# A minibinder against a Cercospora thioredoxin-domain protein

The target was a thioredoxin domain-containing protein from Cercospora, and the starting design was a 63-residue minibinder.

Target sequence: MAVELENKKQYDELIASTPTVIVFAHANYTANSRTFKSHFNSVAEEKSADGKVAFAWYDAFDADDVNAELVVRTFPAYFVFQDGKRTKSVLSSLANPKQLDADVAELVG

Starting design: QSIEEIAREIAEEIMAGEGEHTEIDQREFVKVLLKLLRKRGIEPSEEDIEAVRRFAREYLPVF

This is the structural model for those sequences.
């Protein structure tokens, strides 16, 4: 199941405690972000049970301290963190369901 | 500075990031504008809320 990050504390704790995390930046006013969120949640439900990748998201206008860290202006966007380090940033038109599926497949193996 | 002027500044910053082809839900956009006004310490009256709604209708493309 995907976890909603409400603030930077939750974001920092998740990144520090979890070997591989995908964090998705959401804004509810765009159709693209709402569509991506639906797919992101489906993938999280399917792939979280393996324990290899954690899935989290935040609303950029609720968890604005998280977005101050990641500085997302075009939604959706997502980032891959491995061992506390950001290893991938997927922005703009590249942040789509097909790209997420590919990245998850690579991470899960 | 009027509520409408402040709302315009906020909206222009948001849309500078999104690009011209982004489909925006007007109702959700108004919620964001009001939230950001409150974060600036501005508690909008009912009249201010309606002014923001009117601004958004005129600012965003009609679908």
């Amino acid at each position: 199941m995907a976890v909603e990050l409400e603030n930077k504390k939750q974001y920092d704790e998740l990144i520090a405690s979890t070997p591989t995390v995908i964090v998705f930046a959401h804004a509810n006013y765009t159709a693209n972000s709402r569509t991506f969120k639906s797919h992101f949640n489906s993938v999280a439900e399917e792939k979280s049970a393996d324990g290899k990748v954690a899935f989290a998201w935040y609303d950029a206008f609720d968890a604005d301290d998280v977005n101050a860290e990641l500085v997302v202006r075009t939604f959706p966007a997502y980032f891959v963190f491995q061992d506390g380090k950001r290893t991938k940033s997927v922005l703009s038109s590249l942040a789509n369901p097909k790209q997420l599926d590919a990245d998850v497949a690579e991470l899960v193996g | 500075q009027s509520i409408e002027e402040i709302a315009r500044e906020i909206a222009e910053e948001i849309m500078a990031g999104e690009g011209e082809h982004t489909e925006i839900d007007q109702r959700e956009f108004v919620k964001v504008l009001l939230k950001l006004l409150r974060k600036r310490g501005i508690e909008p009256s009912e009249e201010d809320i309606e002014a923001v709604r009117r601004f958004a209708r005129e600012y965003l493309p009609v679908f």

The binder sat against two exposed aromatic residues in the target's loops, Tyr29 and Phe61. Ile14, on the binder's first helix, touched Tyr29, as did Glu18, Ile24 and Asp25 in the following loop. That loop also made backbone hydrogen bonds to the target's Tyr29, Ala31 and Thr74. The binder's second helix ran from Tyr29 across Phe61, ending its contact with salt bridges from Lys35 and Lys39 to the target's Asp62 and Asp64.

Every structure and every effect on binding here was computed from a model of the interface, not measured. Each new design was made from the best so far, the incumbent, and compared with it.

## 1. I24T

With I24T, the binder was predicted to hold the target less avidly. Ile24, in the binder's loop, had rested against the target's Tyr29, and the variant could not be placed reliably. Threonine keeps the branched shape but is shorter and carries a hydroxyl, which probably suited this nonpolar contact poorly.

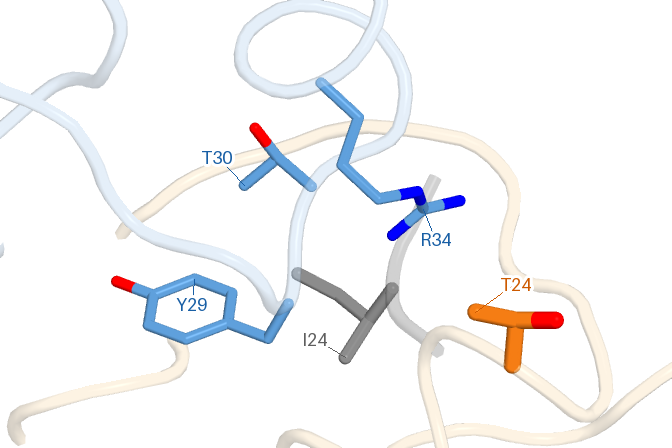
I24T laid onto the earlier pose near the target's Tyr29, Thr30 and Arg34, with the old side chain gray, the new one orange and target residues blue. Here and below, any dashes link polar atoms that lie close in one sampled model; a bond that most other predictions lack is treated as absent in the text.

## 2. E28H

E28H, when placed in the incumbent, shifted predicted binding sharply for the worse. Glu28, on the binder's second helix, had hydrogen-bonded to the target's Asn28 and lain against both it and Tyr29. No dependable binding mode remained. A short, rigid imidazole may have been unable to reproduce the reach and hydrogen bonding of the carboxylate.

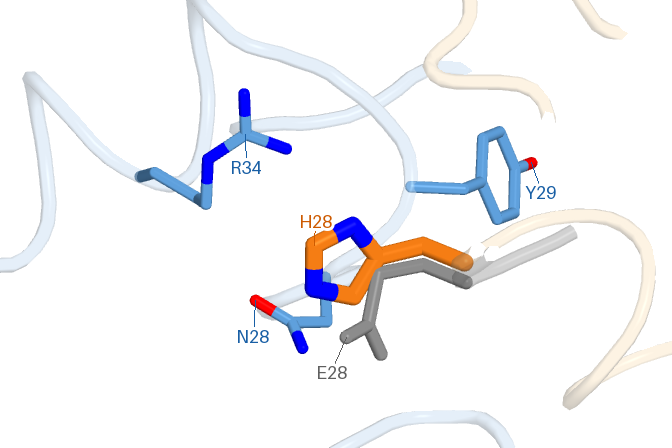
E28H with the target's Asn28, Tyr29 and Arg34.

## 3. V32I

Once V32I was introduced, the modelled interaction weakened. On the binder's second helix, isoleucine touched the target's Tyr29 and Phe61 just as valine had. New contacts even appeared: the binder's Ile14 met Phe61, Glu18 met Thr74, and Asp25 formed a salt bridge with Arg34. These do not explain the decline, though the extra carbon may have crowded the space between the rings. Isoleucine was not kept.

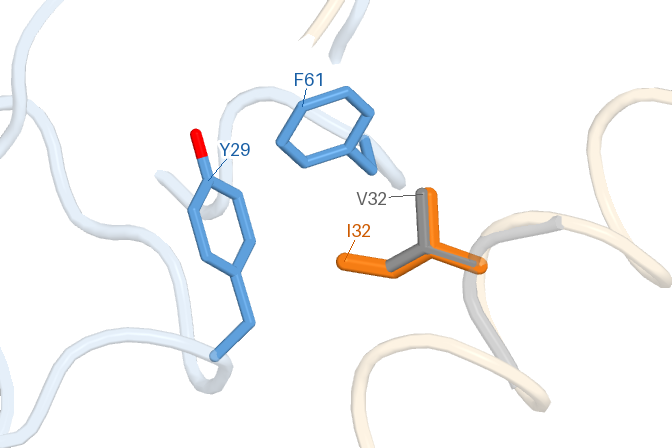
V32I with the target's Tyr29 and Phe61.

## 4. E23F

By the model's reckoning, the E23F variant was a far weaker binder than the incumbent. Glu23, in the binder's loop, had lain against the target's Ala31 and shared a backbone-to-backbone hydrogen bond with it. Phenylalanine has the same backbone groups, yet the variant's position became uncertain. Perhaps a bulky hydrophobic ring disturbed the loop that presented them.

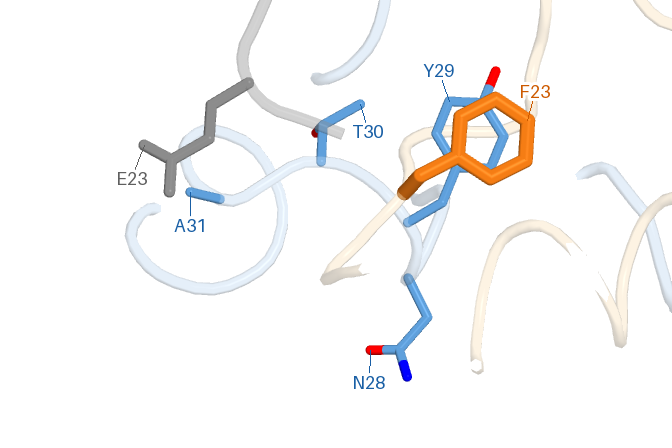
E23F laid onto the earlier pose near the target's Asn28, Tyr29, Thr30 and Ala31.

## 5. D25A

With D25A, the binder was expected to bind much less avidly. Asp25, in the loop leading into the second helix, had touched the target's Tyr29 and hydrogen-bonded to it through the two backbones. The alanine variant found no convincing fit. Aspartate often caps the start of a helix, so its removal may have loosened the local structure needed for that bond.

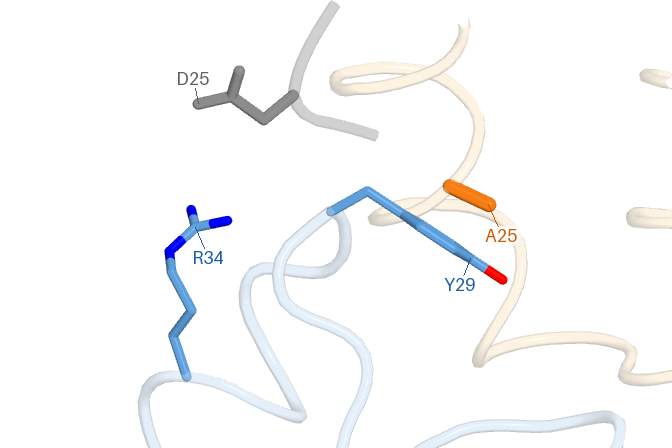
D25A laid onto the earlier pose near the target's Tyr29 and Arg34.

## 6. I24E

Placing I24E in the incumbent caused a large unfavorable shift in computed binding. The loop isoleucine that had met the target's Tyr29 gave way to a charged side chain, and the complex could not be modelled with assurance. A carboxylate is costly to strip of water, which plausibly made it even less welcome here than threonine's hydroxyl.

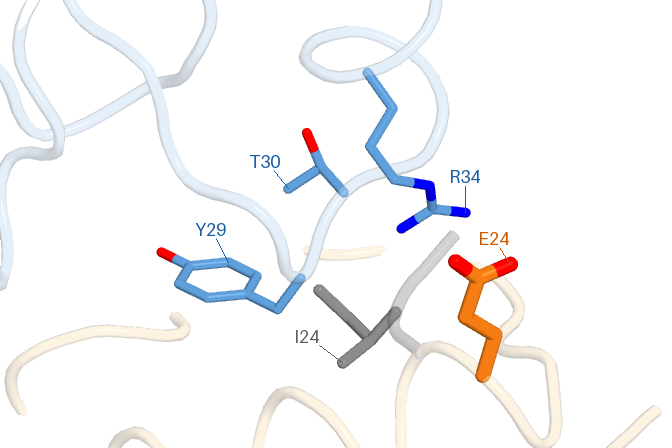
I24E laid onto the earlier pose near the target's Tyr29, Thr30 and Arg34.

## 7. E18W

Once E18W was introduced, the predicted interaction weakened greatly. Glu18, in the binder's loop, had both touched and hydrogen-bonded to the target's Tyr29. With tryptophan, no trustworthy arrangement emerged. The broad indole may have fitted badly, and it offered no side-chain oxygen to accept a hydrogen bond.

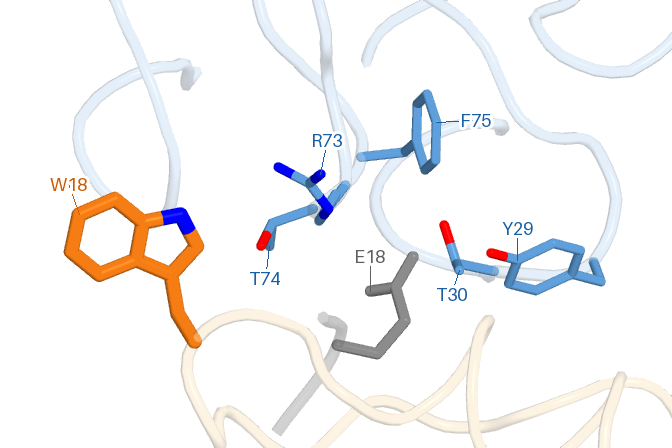
E18W laid onto the earlier pose near the target's Tyr29, Thr30, Arg73, Thr74 and Phe75.

## 8. E23Q

The model judged the E23Q variant about as good a binder as the incumbent, which stayed in place. Glutamine kept the loop's backbone hydrogen bond to the target's Ala31 but lost the packing against that residue. Neither that packing nor the negative charge seemed essential. Unlike phenylalanine, a flexible polar substitute was tolerated.

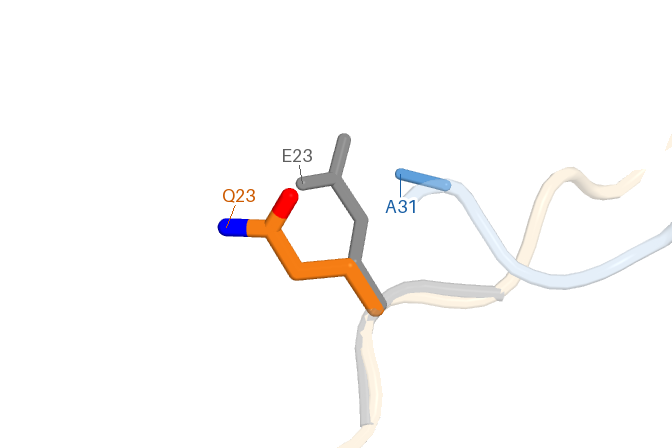
E23Q with the target's Ala31.

## 9. K35Y

With K35Y, the binder was predicted to grip the target far less avidly. Lys35, on the second helix, had lain along the target's Phe61 and formed a salt bridge with Asp62. The variant had no well-defined placement. Lysine offers a nonpolar stem for a ring and a positive tip for an acid; tyrosine could not supply the charge, which probably contributed to the loss.

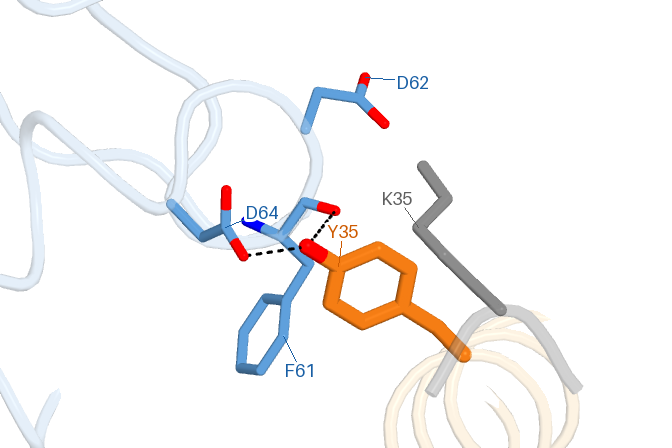
K35Y with the target's Phe61, Asp62 and Asp64.

## 10. L36F

L36F moved the incumbent's modelled binding strongly in the unfavorable direction. Leu36, on the binder's second helix, had pressed against the target's Phe61, and the variant could not be seated reliably. Both side chains are hydrophobic, so shape was the likelier problem: a larger, flat ring may not have fitted where leucine did.

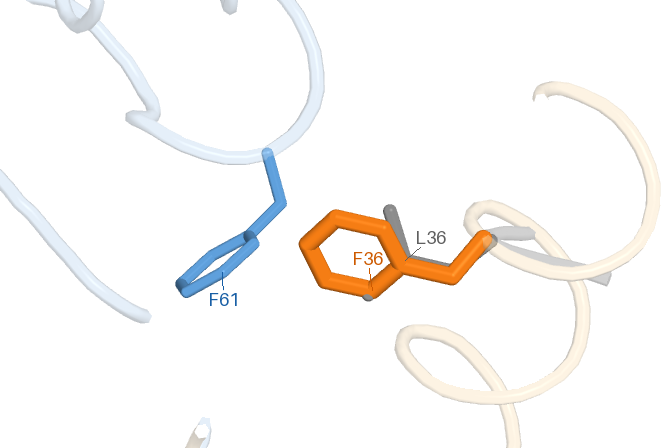
L36F with the target's Phe61.

## 11. Y59W

Once Y59W was introduced, the computed interaction strengthened, and this design became the incumbent. Position 59 lay on the binder's third helix, where neither tyrosine nor tryptophan made lasting contact with the target. Elsewhere, the binder's Glu18 stopped packing against the target's Tyr29. The contacts do not account for the gain; an indirect effect on the binder's own fold is one possibility.

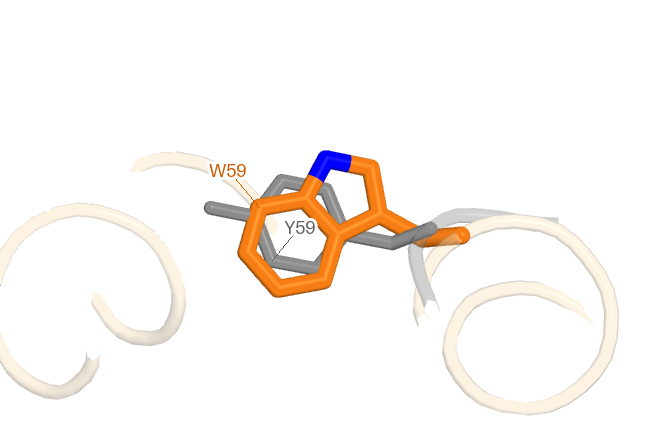
Y59W, with no target residue near enough to be drawn.

## 12. G17D/I24E

By the model's reckoning, the G17D/I24E variant was a much weaker binder than the incumbent. In the binder's loop, Gly17 had made a backbone hydrogen bond to the target's Thr74, and Ile24 had met Tyr29. The variant's placement was unresolved. I24E alone had already caused a large predicted loss, so this design said little about aspartate at position 17.

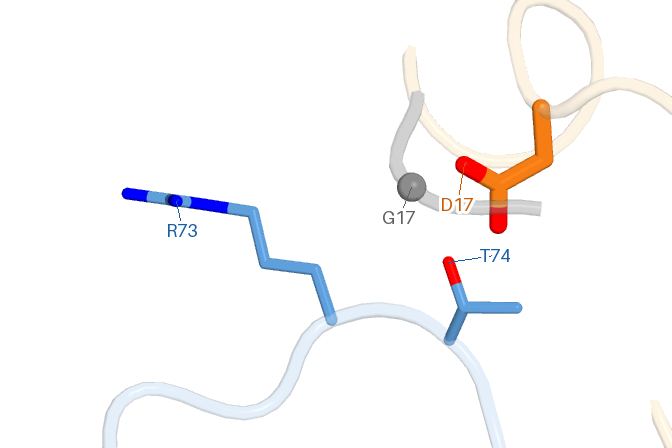
G17D laid onto the earlier pose near the target's Arg73 and Thr74.

## 13. I24V

With I24V, the binder was expected to bind about as well as before, and the incumbent was retained. Valine preserved the loop's contact with the target's Tyr29, although the binder's Lys35 slipped off Phe61. Valine and threonine are nearly the same size, so their different outcomes suggested that nonpolar character mattered more here than isoleucine's extra carbon.

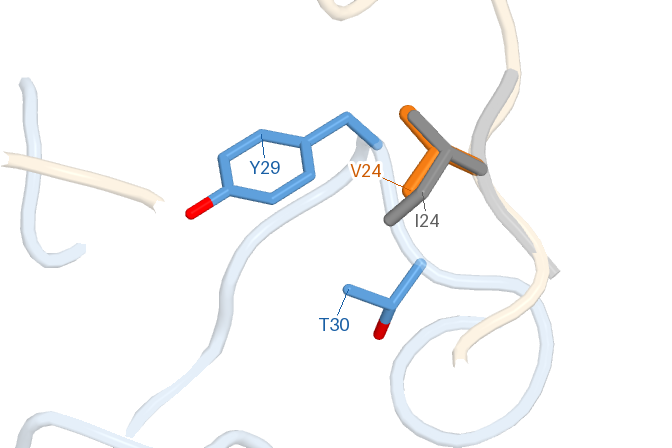
I24V with the target's Tyr29 and Thr30.

## 14. E18R

E18R, when placed in the incumbent, shifted predicted binding unfavorably. The binder's Glu18 had by now settled against the target's Thr74; arginine instead brought a positive charge close to the target's Arg73. The loop also lost its hydrogen bond from Gly17 to Thr74 and the contact of Thr22 with Thr30. Repulsion between like charges was a plausible cause.

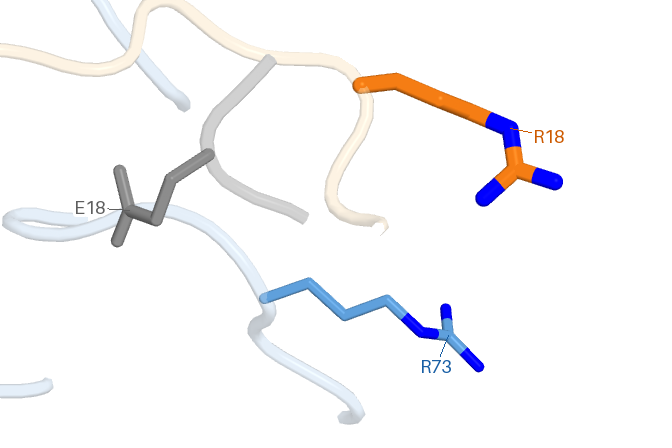
E18R near the target's Arg73, with the old binder laid onto the new pose.

## 15. E20W/K35Y

Once E20W/K35Y was introduced, the modelled interaction weakened severely. Glu20, in the binder's loop, had made no consistent contact with the target, whereas Lys35 had engaged Phe61 and Asp62. No credible binding mode emerged. K35Y had been very damaging alone and could explain the result, leaving the effect of E20W unknown.

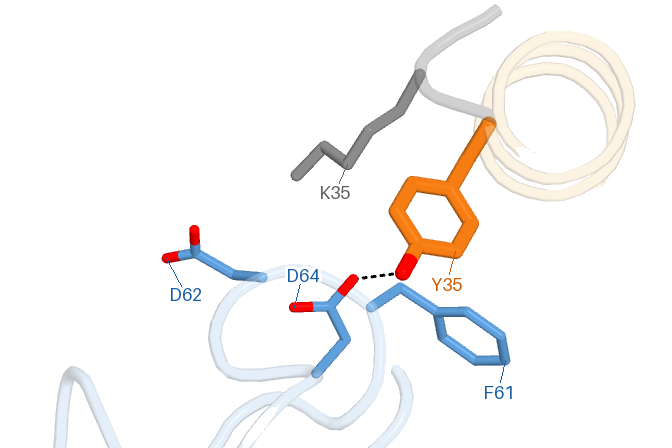
K35Y with the target's Phe61, Asp62 and Asp64.

## 16. E18Y

The model rated the E18Y variant a stronger binder than the incumbent, which it replaced. Where glutamate had touched the target's Thr74, tyrosine reached Tyr29, Thr30 and Thr74 and hydrogen-bonded to the backbone of Phe75. The binder's Gly17 and Thr22 lost their contacts, as they had with arginine, so those losses were evidently tolerable. Tyrosine's advantage probably lay in combining a ring narrower than tryptophan's with a hydroxyl tip and no positive charge.

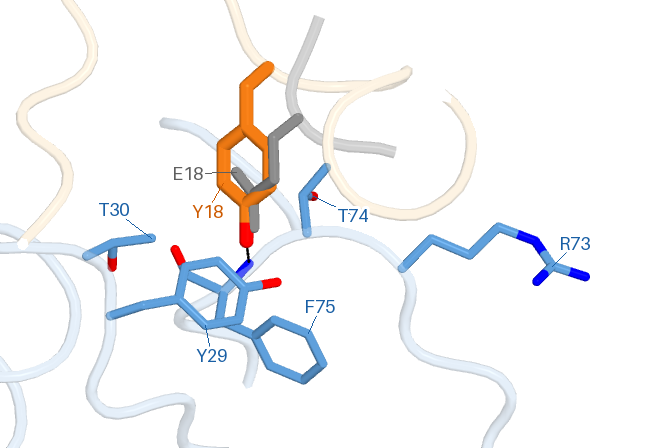
E18Y with the target's Tyr29, Thr30, Arg73, Thr74 and Phe75.

## 17. I24Y

With I24Y, the binder was computed to bind far less avidly. In the incumbent, the loop's Ile24 touched both Tyr29 and Thr30 of the target; the variant could not be positioned with any certainty. Tyrosine was probably too large, and perhaps too polar, for a site that had accepted only isoleucine and valine.

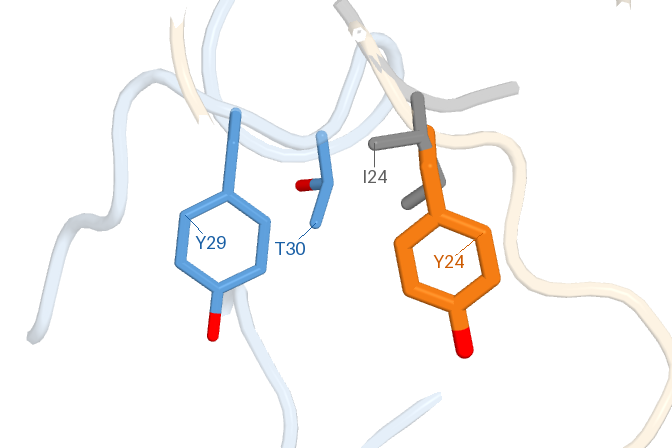
I24Y with the target's Tyr29 and Thr30.

## 18. I14V/I24V

I14V/I24V shifted predicted binding favorably, and the pair was carried into a new incumbent. On the first helix, Ile14 had only grazed the target's Tyr29 and Arg73, whereas Val14 sat against Tyr29. In the loop, Val24 kept the contact with Tyr29 but not with Thr30. The binder's Met15 also reached Tyr29, and Tyr18 gained a hydrogen bond to it.

The smaller side chains may have let the binder close more snugly around that ring. I24V had been neutral in an earlier background and I14V was never tried alone, so the gain could be assigned only to the pair.

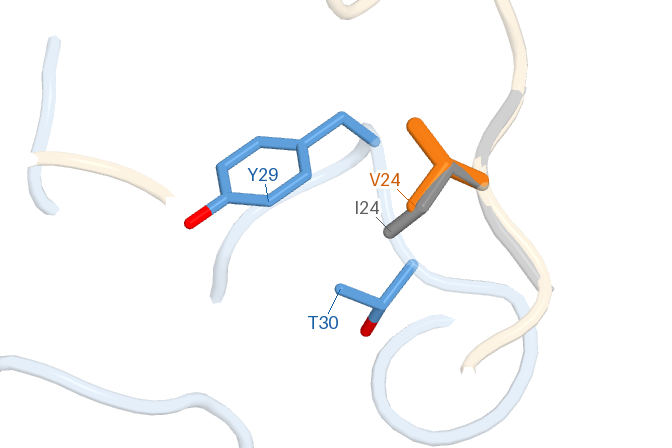
I24V with the target's Tyr29 and Thr30.

## 19. E13I

Once E13I was introduced, the predicted interaction weakened greatly, and the incumbent stood. Neither glutamate nor isoleucine at this position on the binder's first helix kept up any contact with the target, so the contacts offer no explanation. Replacing a charged, helix-favoring residue with a branched hydrophobic one may have acted indirectly.

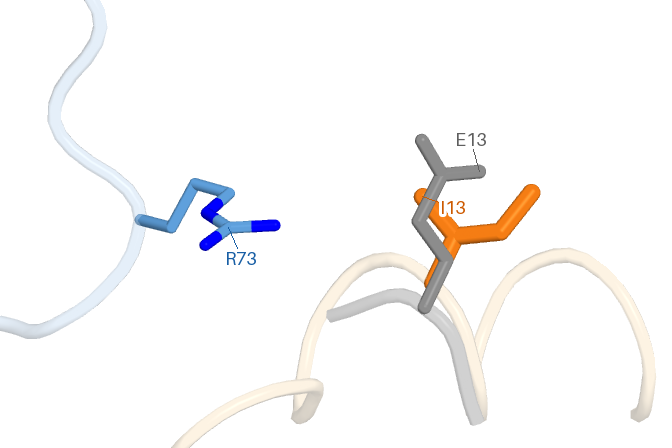
E13I with the target's Arg73.

## The best design

The best design carried I14V/E18Y/I24V/Y59W. Its interface was modelled with confidence, and its predicted binding was far better than that of the starting design.

Final design: QSIEEIAREIAEEVMAGYGEHTEVDQREFVKVLLKLLRKRGIEPSEEDIEAVRRFAREWLPVF

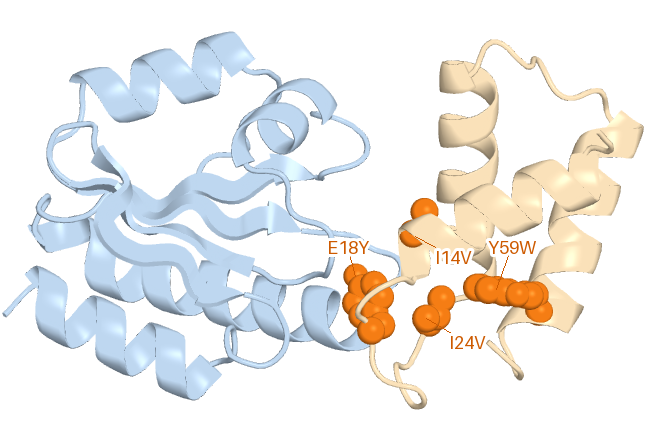
The final complex, with the target pale blue, the binder pale orange and the side chains that differ from the start as orange spheres.

## What the target wants from a binder

The predictions favor a close enclosure of the target's Tyr29, formed here by the binder's Val14, Met15, Tyr18, Val24, Asp25, Glu28, Phe29 and Val32. Position 24 calls for a compact aliphatic side chain, and valines at 14 and 24 did well together. At position 18 tyrosine was preferred, touching Tyr29, Thr30 and Thr74 and bonding to the backbone of Phe75.

Around the target's Phe61, they favor valine at binder position 32 and leucine at 36, with Lys35 covering the ring and pairing with Asp62. Lys39, never varied, paired with Asp64. They also favor keeping Glu28 for the target's Asn28, and preserving the loop's backbone bonds to Ala31 and Tyr29 with glutamate or glutamine at 23 and aspartate at 25.

The predictions argue against polar or aromatic residues at 24, added bulk at 32 or 36, phenylalanine at 23, tyrosine at 35, and tryptophan or arginine at 18, the latter lying close to the target's Arg73. Positions without direct contact also counted: tryptophan was favored over tyrosine at 59, and glutamate over isoleucine at 13.